Scientist: The target is a DNA transformation protein, and the site spans strands and neighboring loops. The binder is a nanobody, numbered sequentially rather than by an antibody scheme.

Target: MSVSNDFLEYILDQFSAWDDVSTQRMFGGAGLYRHGKMFGLVFDDVAYLKVDETNRGKYEESGSSPFKPFPERPTSVSYFEIPADILEDPEELIEWSAESLSIQQKRK

Starting nanobody: EVQLVESGGGLVQPGRSLTLSCAASGFTISDELMGWYRQAPGKQRELVAAIFGDGTYYADSVKGRFTISRDNAKNSIYLQMNSLRPEDTALYYCAALVFSRGSIYWGQGTQVTVSS

Folding the sequences together gives this model.
Amino acid sequence: MSVSNDFLEYILDQFSAWDDVSTQRMFGGAGLYRHGKMFGLVFDDVAYLKVDETNRGKYEESGSSPFKPFPERPTSVSYFEIPADILEDPEELIEWSAESLSIQQKRK
Amino acid sequence: EVQLVESGGGLVQPGRSLTLSCAASGFTISDELMGWYRQAPGKQRELVAAIFGDGTYYADSVKGRFTISRDNAKNSIYLQMNSLRPEDTALYYCAALVFSRGSIYWGQGTQVTVSS
Repeated sequence: MSVSNDFLEYILDQFSAWDDVSTQRMFGGAGLYRHGKMFGLVFDDVAYLKVDETNRGKYEESGSSPFKPFPERPTSVSYFEIPADILEDPEELIEWSAESLSIQQKRK
Repeated sequence: EVQLVESGGGLVQPGRSLTLSCAASGFTISDELMGWYRQAPGKQRELVAAIFGDGTYYADSVKGRFTISRDNAKNSIYLQMNSLRPEDTALYYCAALVFSRGSIYWGQGTQVTVSS
């Protein structure tokens, strides 16, 4: 489990128009944070965003897989792979990421 | 509140064994990414072992000597450390990436010292 420095630099560049985005390396990957809340994560050079019932549909329609750092585990987690066309489009990436941050900001 | 409380550290001779425990509260560990880090004096904190579901990870320096395990009923993880060496001396931290809360949490650490 790892994330390359080049991939993290790419991710942060894609977020350059969205202030206060940072990363924290953990478990061989990295968490993606804004305003002190983790909204996404990166493992094995794959980026994921927080998902709940309000935004899951478009991830499933894109064929995105849930985060599985150990591939033999069937358990669903609440992070889904960012579709490549979204990741490569900074405006769409920020829009989808703002939804994920909103989910995290509403948690009690 | 989320808490991770480590225990089981101590002073042992080379070649001996220790079991570290980490009791979690404020969340259920069964579907979370849990692990052990260590930090030796003058070194950066390093990931030693991790567990998520049925999958495990070990740093190369501990493969074959250390085993991470999980007991969902006790909401705890463990690190069985066999064949301890002086270079395993470090402050060992329990860590959790708690997906349900979207955050990373750390324990206070438990000291392991391997010396004659």

Colleague: The structures and binding effects are all computed, not measured, and may be mistaken.

Scientist: What comes of Asp31→Ser in CDR1 with Ile104→Phe in CDR3?

Colleague: This variant is expected to be a much stronger binder and becomes the best design so far. Ser31 gives up a salt bridge to target Arg73, while the larger Phe104 reaches target Phe27 as well as Met26. Either mutation could contribute.

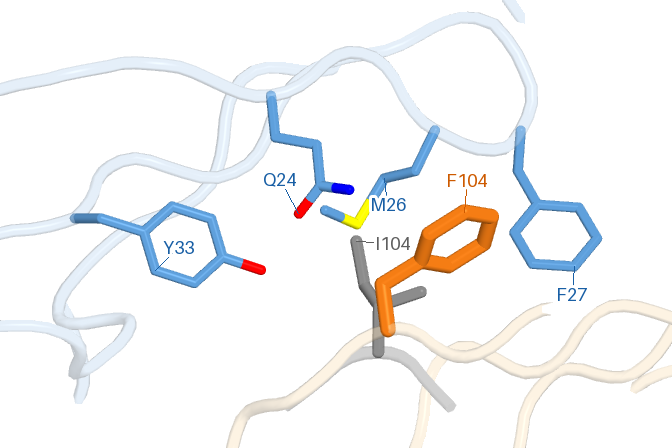
Ile104→Phe, with the old side chain gray, the new one orange and target residues, including Met26 and Phe27, blue. Each close-up shows one of several predicted models, with close polar atoms joined by dashes; a bond that most other predictions lack is treated as absent in the text.

Scientist: And Phe99→Leu with Arg101→Leu, in CDR3?

Colleague: The pair is computed to be strongly unfavorable. Leu99 gains contacts with target Lys50 and Tyr79 but loses Pro69 and Val77, perhaps for lack of the ring. Position 101 stays peripheral.

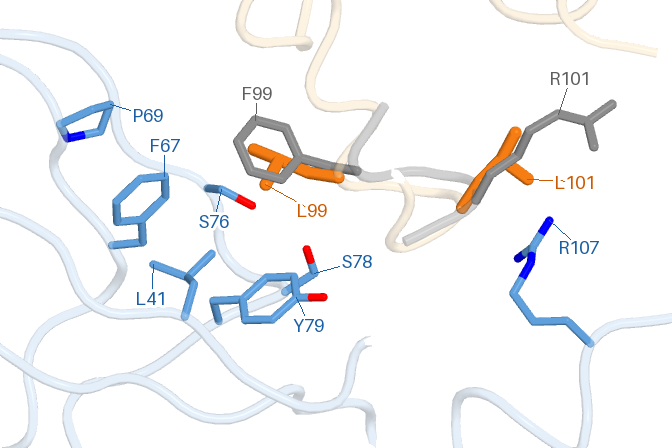
Phe99→Leu and Arg101→Leu near target Phe67, Pro69, Tyr79 and Arg107.

Scientist: What about Phe104→Ile alone?

Colleague: It is expected to give a weaker binder, so Phe104 stays. Isoleucine keeps target Met26 but misses Phe27, suggesting that the ring's reach helps in this version of the loop.

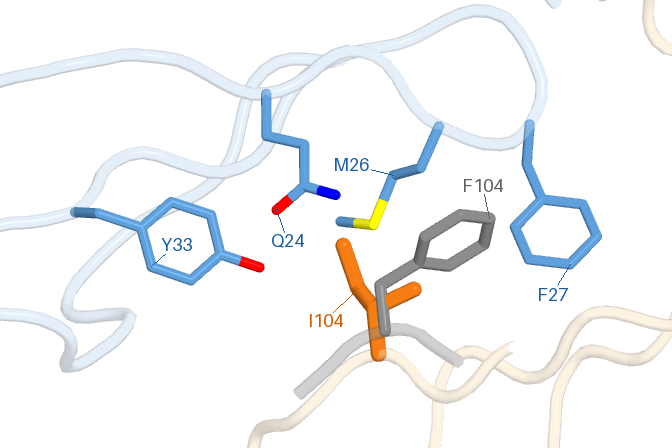
Phe104→Ile beside target Met26 and Phe27.

Scientist: How about Ile51→Val in CDR2 with Gly102→Arg in CDR3?

Colleague: That is computed to be highly unfavorable, with no reliable binding pose. Ile51 only grazes target Phe70. Gly102 lies near target Met38 and Gln104, where arginine may not fit.

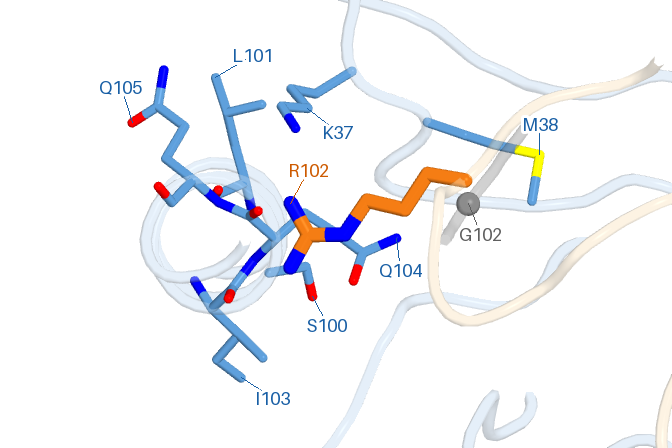
Gly102→Arg, laid onto the earlier design's pose, near target Lys37, Met38 and Gln104.

Scientist: And Tyr57→Arg in CDR2 with Ser103→Gly in CDR3?

Colleague: A stronger binder is expected, and both mutations carry forward. Arg57 keeps tyrosine's contact with target Phe70 and adds a salt bridge to Glu72. Gly103 brushes target Tyr33 and Met38, where serine has no stable contact, and binder Leu97 gains target Leu41 and Phe43. Charge pairing, loop flexibility or both could be responsible.

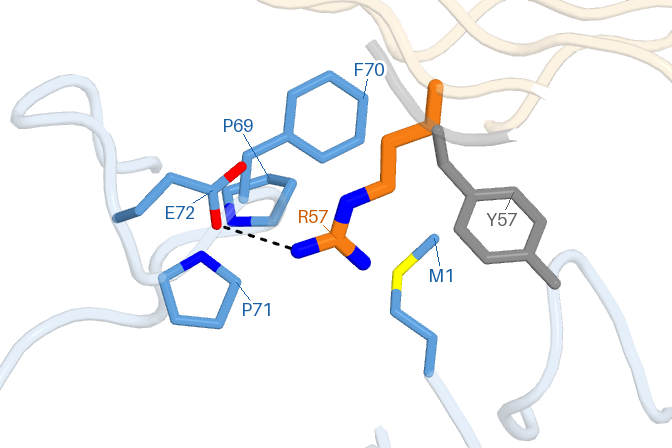
Tyr57→Arg beside target Phe70 and Glu72.

Scientist: What do Gly102→Ser and Gly103→Arg do?

Colleague: Together they are computed to be unfavorable. Ser102 rests against target Met38 and hydrogen-bonds to Gln104, but Arg103 finds no lasting partner. Binder Leu97 and Phe99 both lose target Leu41, so the glycines may help seat the loop.

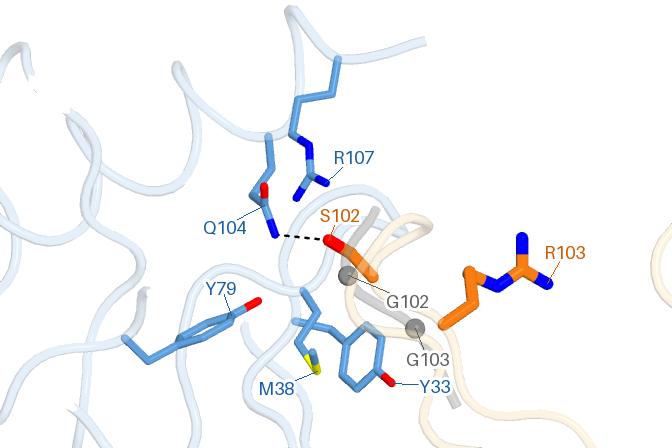
Gly102→Ser and Gly103→Arg near target Tyr33, Met38 and Gln104.

Scientist: What about Phe104→Ile with Arg57 and Gly103 present?

Colleague: Here it is computed to be favorable, giving the best design so far. Both residues contact target Gln24 and Met26 and make a backbone hydrogen bond to Tyr33, so the contacts don't explain the gain. Phenylalanine no longer rests on target Phe27 in this background, which may remove its earlier advantage.

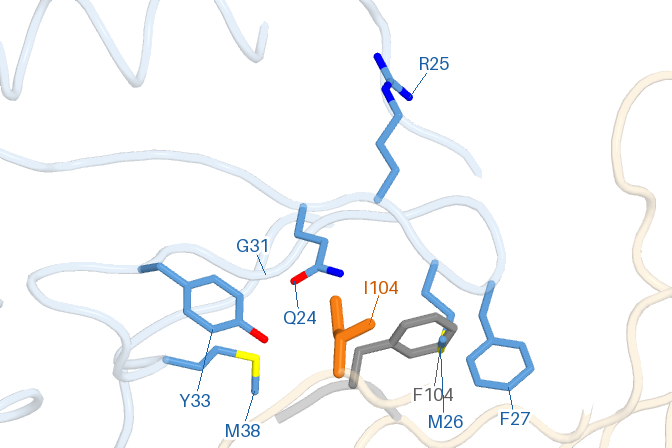
Phe104→Ile beside target Gln24, Met26 and Tyr33.

Scientist: And Ala95→Asp with Ala96→Tyr, at the base of CDR3?

Colleague: The variant is expected to be a far weaker binder and has no dependable pose. Ala95 sits against target Met26, and Ala96 skims Met26 and Phe27. Charge or bulk probably suits this hydrophobic spot poorly.

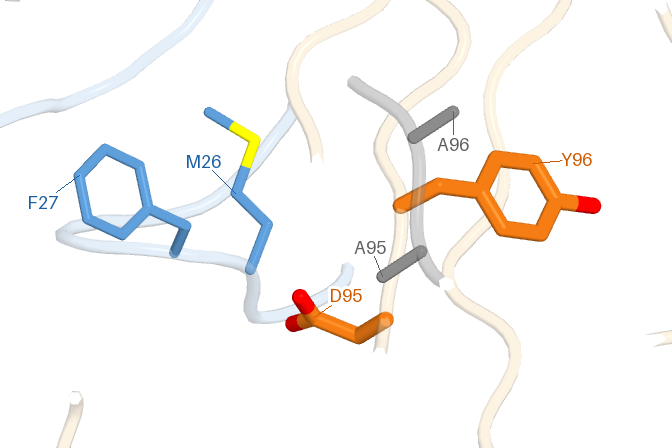
Ala95→Asp and Ala96→Tyr near target Met26 and Phe27.

Scientist: How does Gly35→Leu in CDR1 fare with Arg57→Met?

Colleague: The combination is computed to be very unfavorable, leaving the pose uncertain. Methionine cannot keep the salt bridge to target Glu72, and leucine may crowd target Phe27, which Gly35 just brushes.

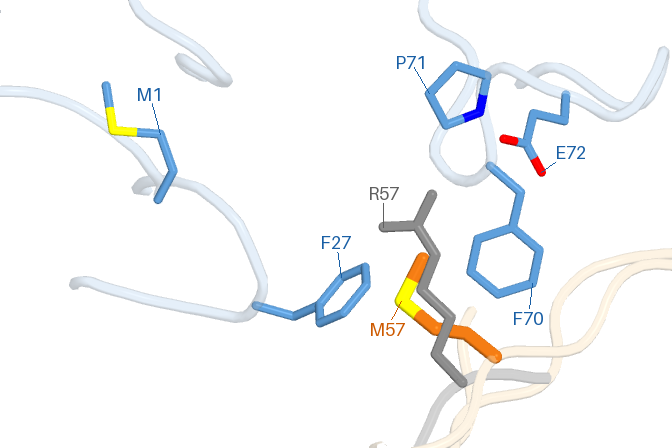
Arg57→Met near target Phe70 and Glu72.

Scientist: What about Gly55→Ser in CDR2 with Arg101→Lys?

Colleague: This is expected to be a weaker binder. Ser55 meets target Phe70 and Arg73 more closely than glycine and hydrogen-bonds to Arg73, while Lys101 avoids arginine's proximity to the positive target Lys37. These contacts leave the loss unexplained.

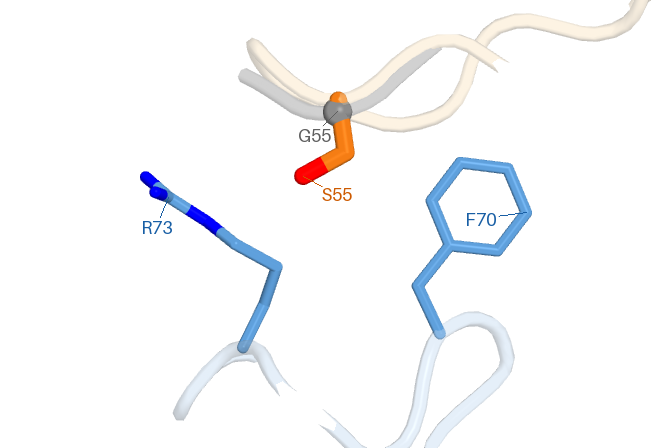
Gly55→Ser beside target Phe70 and Arg73.

Scientist: And Gly102→Ser with Ile104→Phe?

Colleague: A much weaker binder is expected. Position 102 loses light contacts with target Tyr79 and Gln104, while Phe104 gains target Gly31 but loses the backbone hydrogen bond to Tyr33. The pair may shift the loop.

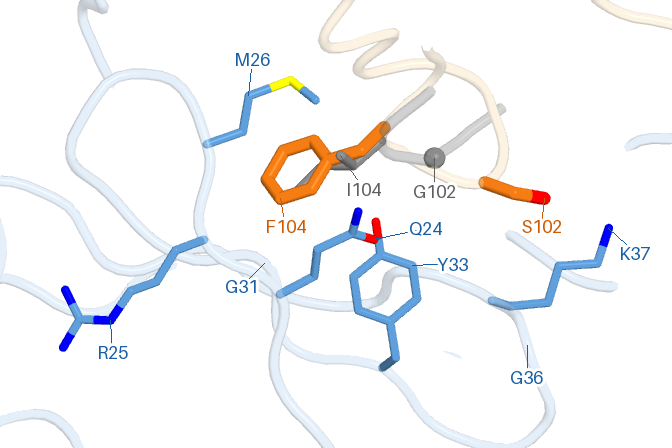
Gly102→Ser and Ile104→Phe near target Gln24, Met26, Gly31 and Tyr33.

Scientist: What happens with Gly35→Ile and Gly103→Val?

Colleague: They are computed to be strongly unfavorable together. Ile35 gains closer contact with target Phe27, but binder Leu33, Tyr37 and Ala95 lose their packing against target Phe70, Phe27 and Met26, respectively. Val103 holds no stable contact. The added bulk may wedge the surfaces apart.

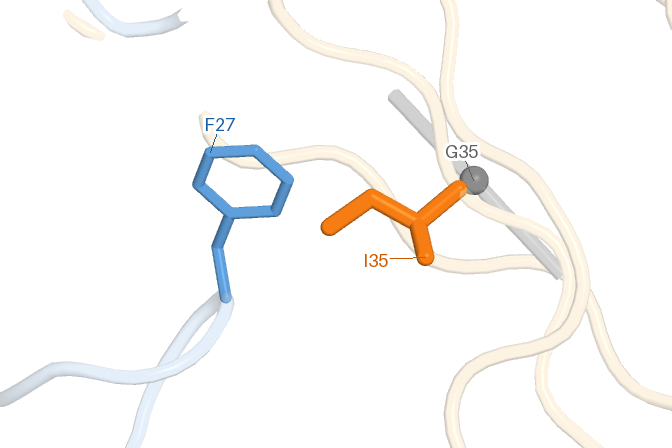
Gly35→Ile beside target Phe27.

Scientist: And Phe99→Leu by itself?

Colleague: It is expected to make a weaker binder. Leucine keeps target Val77 and Tyr79 but loses Leu41, Phe67, Pro69 and the backbone hydrogen bond to Lys50. The broad aromatic ring appears to fill this hydrophobic patch better.

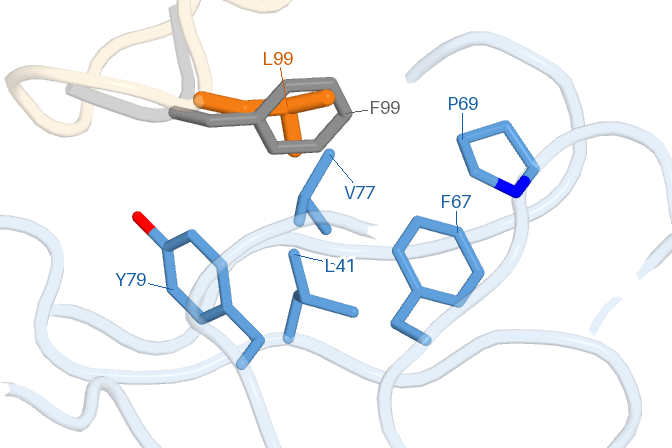
Phe99→Leu among target Leu41, Phe67, Pro69, Val77 and Tyr79.

Scientist: How about Met34→Thr in CDR1 with Ile104→Phe?

Colleague: That pair is computed to be unfavorable. Position 34 only grazes target Phe27 either way. Phe104 adds target Arg25, Ala30, Gly31 and Met38, so broader contact alone doesn't account for the outcome.

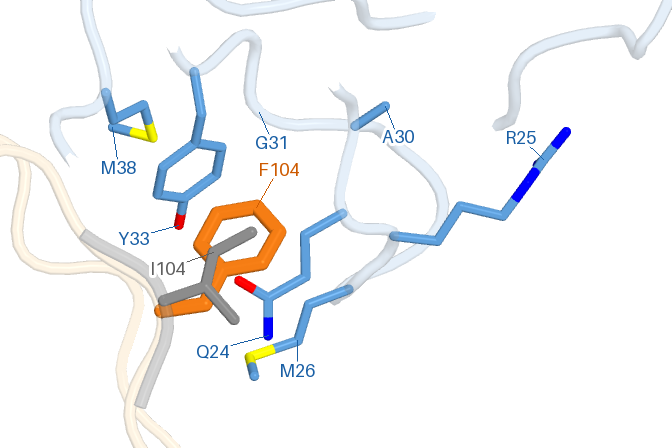
Ile104→Phe among target Arg25, Met26, Ala30, Gly31 and Met38.

Scientist: What of Leu33→Asn in CDR1 with Ser100→Lys in CDR3?

Colleague: The expectation is a far weaker binder, without a trustworthy pose. Leu33 spans target Phe27 and Phe70, rings that polar asparagine probably suits poorly. Ser100 lies near target Lys50 and Arg107, which could repel lysine.

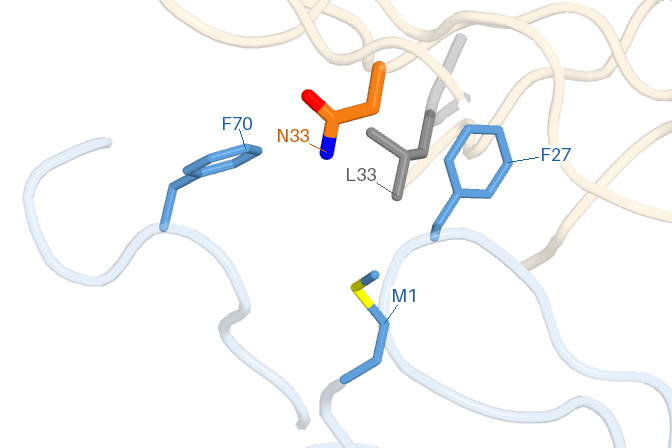
Leu33→Asn near target Phe27 and Phe70.

Scientist: And Phe52→Val with Gly55→Lys, in CDR2?

Colleague: These are computed to be highly unfavorable together, and no clear pose emerges. Phe52 covers target Pro69, Phe70, Thr75 and Val77, likely too wide an area for valine. Lys55 could also bring positive charge near target Arg73.

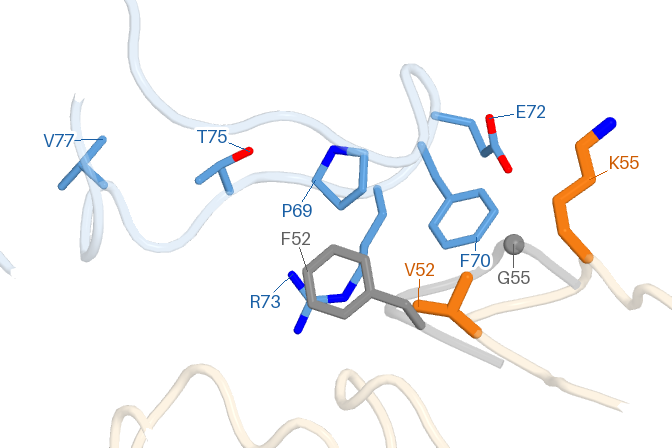
Phe52→Val and Gly55→Lys near target Pro69, Phe70, Arg73 and Val77.

Scientist: What does Thr56→Ile in CDR2 do?

Colleague: It is computed to be about neutral, so Thr56 stays. Either side chain only skims target Phe70, so the extra hydrophobicity probably has little to engage.

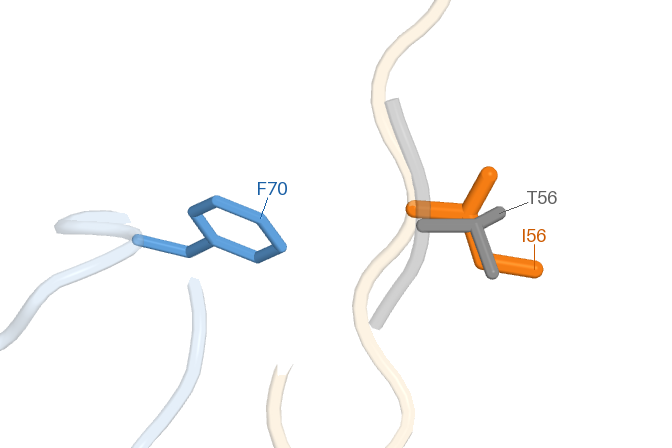
Thr56→Ile near target Phe70.

Scientist: Which design is best overall?

Colleague: The one carrying Asp31→Ser, Tyr57→Arg and Ser103→Gly, with position 104 back to isoleucine. It is expected to be a much stronger binder than the start, and its interface is modelled with confidence.

Its sequence: EVQLVESGGGLVQPGRSLTLSCAASGFTISSELMGWYRQAPGKQRELVAAIFGDGTRYADSVKGRFTISRDNAKNSIYLQMNSLRPEDTALYYCAALVFSRGGIYWGQGTQVTVSS

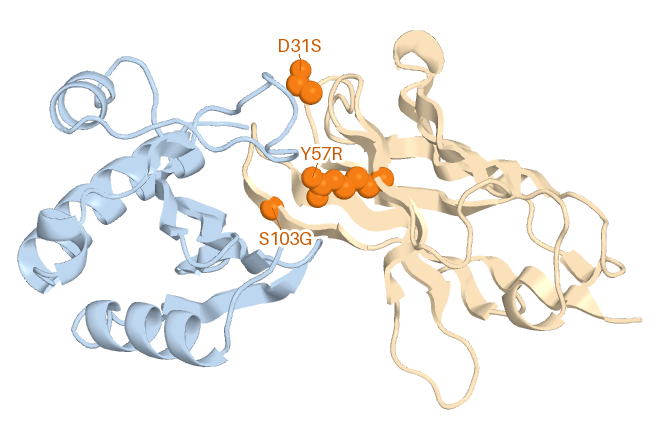
The final complex, with the target pale blue, the binder pale orange and the side chains that differ from the start as orange spheres.

Scientist: So what does this target want from a binder?

Colleague: The predictions favor close hydrophobic packing. Binder Leu33, Tyr37, Leu47, Ala50 and Leu97 surround target Phe27, while binder Ala95, Ile104 and Trp106 meet target Met26. Aromatic rings at binder positions 52 and 99 cover the patch around target Pro69 and Val77, and at 99 a single mutation supports phenylalanine over leucine.

They also favor binder Arg57, opposite target Glu72, in combination with Gly103. Position 104 suits a hydrophobic side chain whose best shape depends on the rest of the binder: isoleucine once Arg57 and Gly103 are present.

Though the evidence comes from paired mutations, the predictions argue against enlarging the binder's glycines at 35, 55, 102 and 103, shrinking Phe52, or placing polar or charged groups against target Met26 and Phe27. An added contact or hydrogen bond is no guarantee of stronger predicted binding.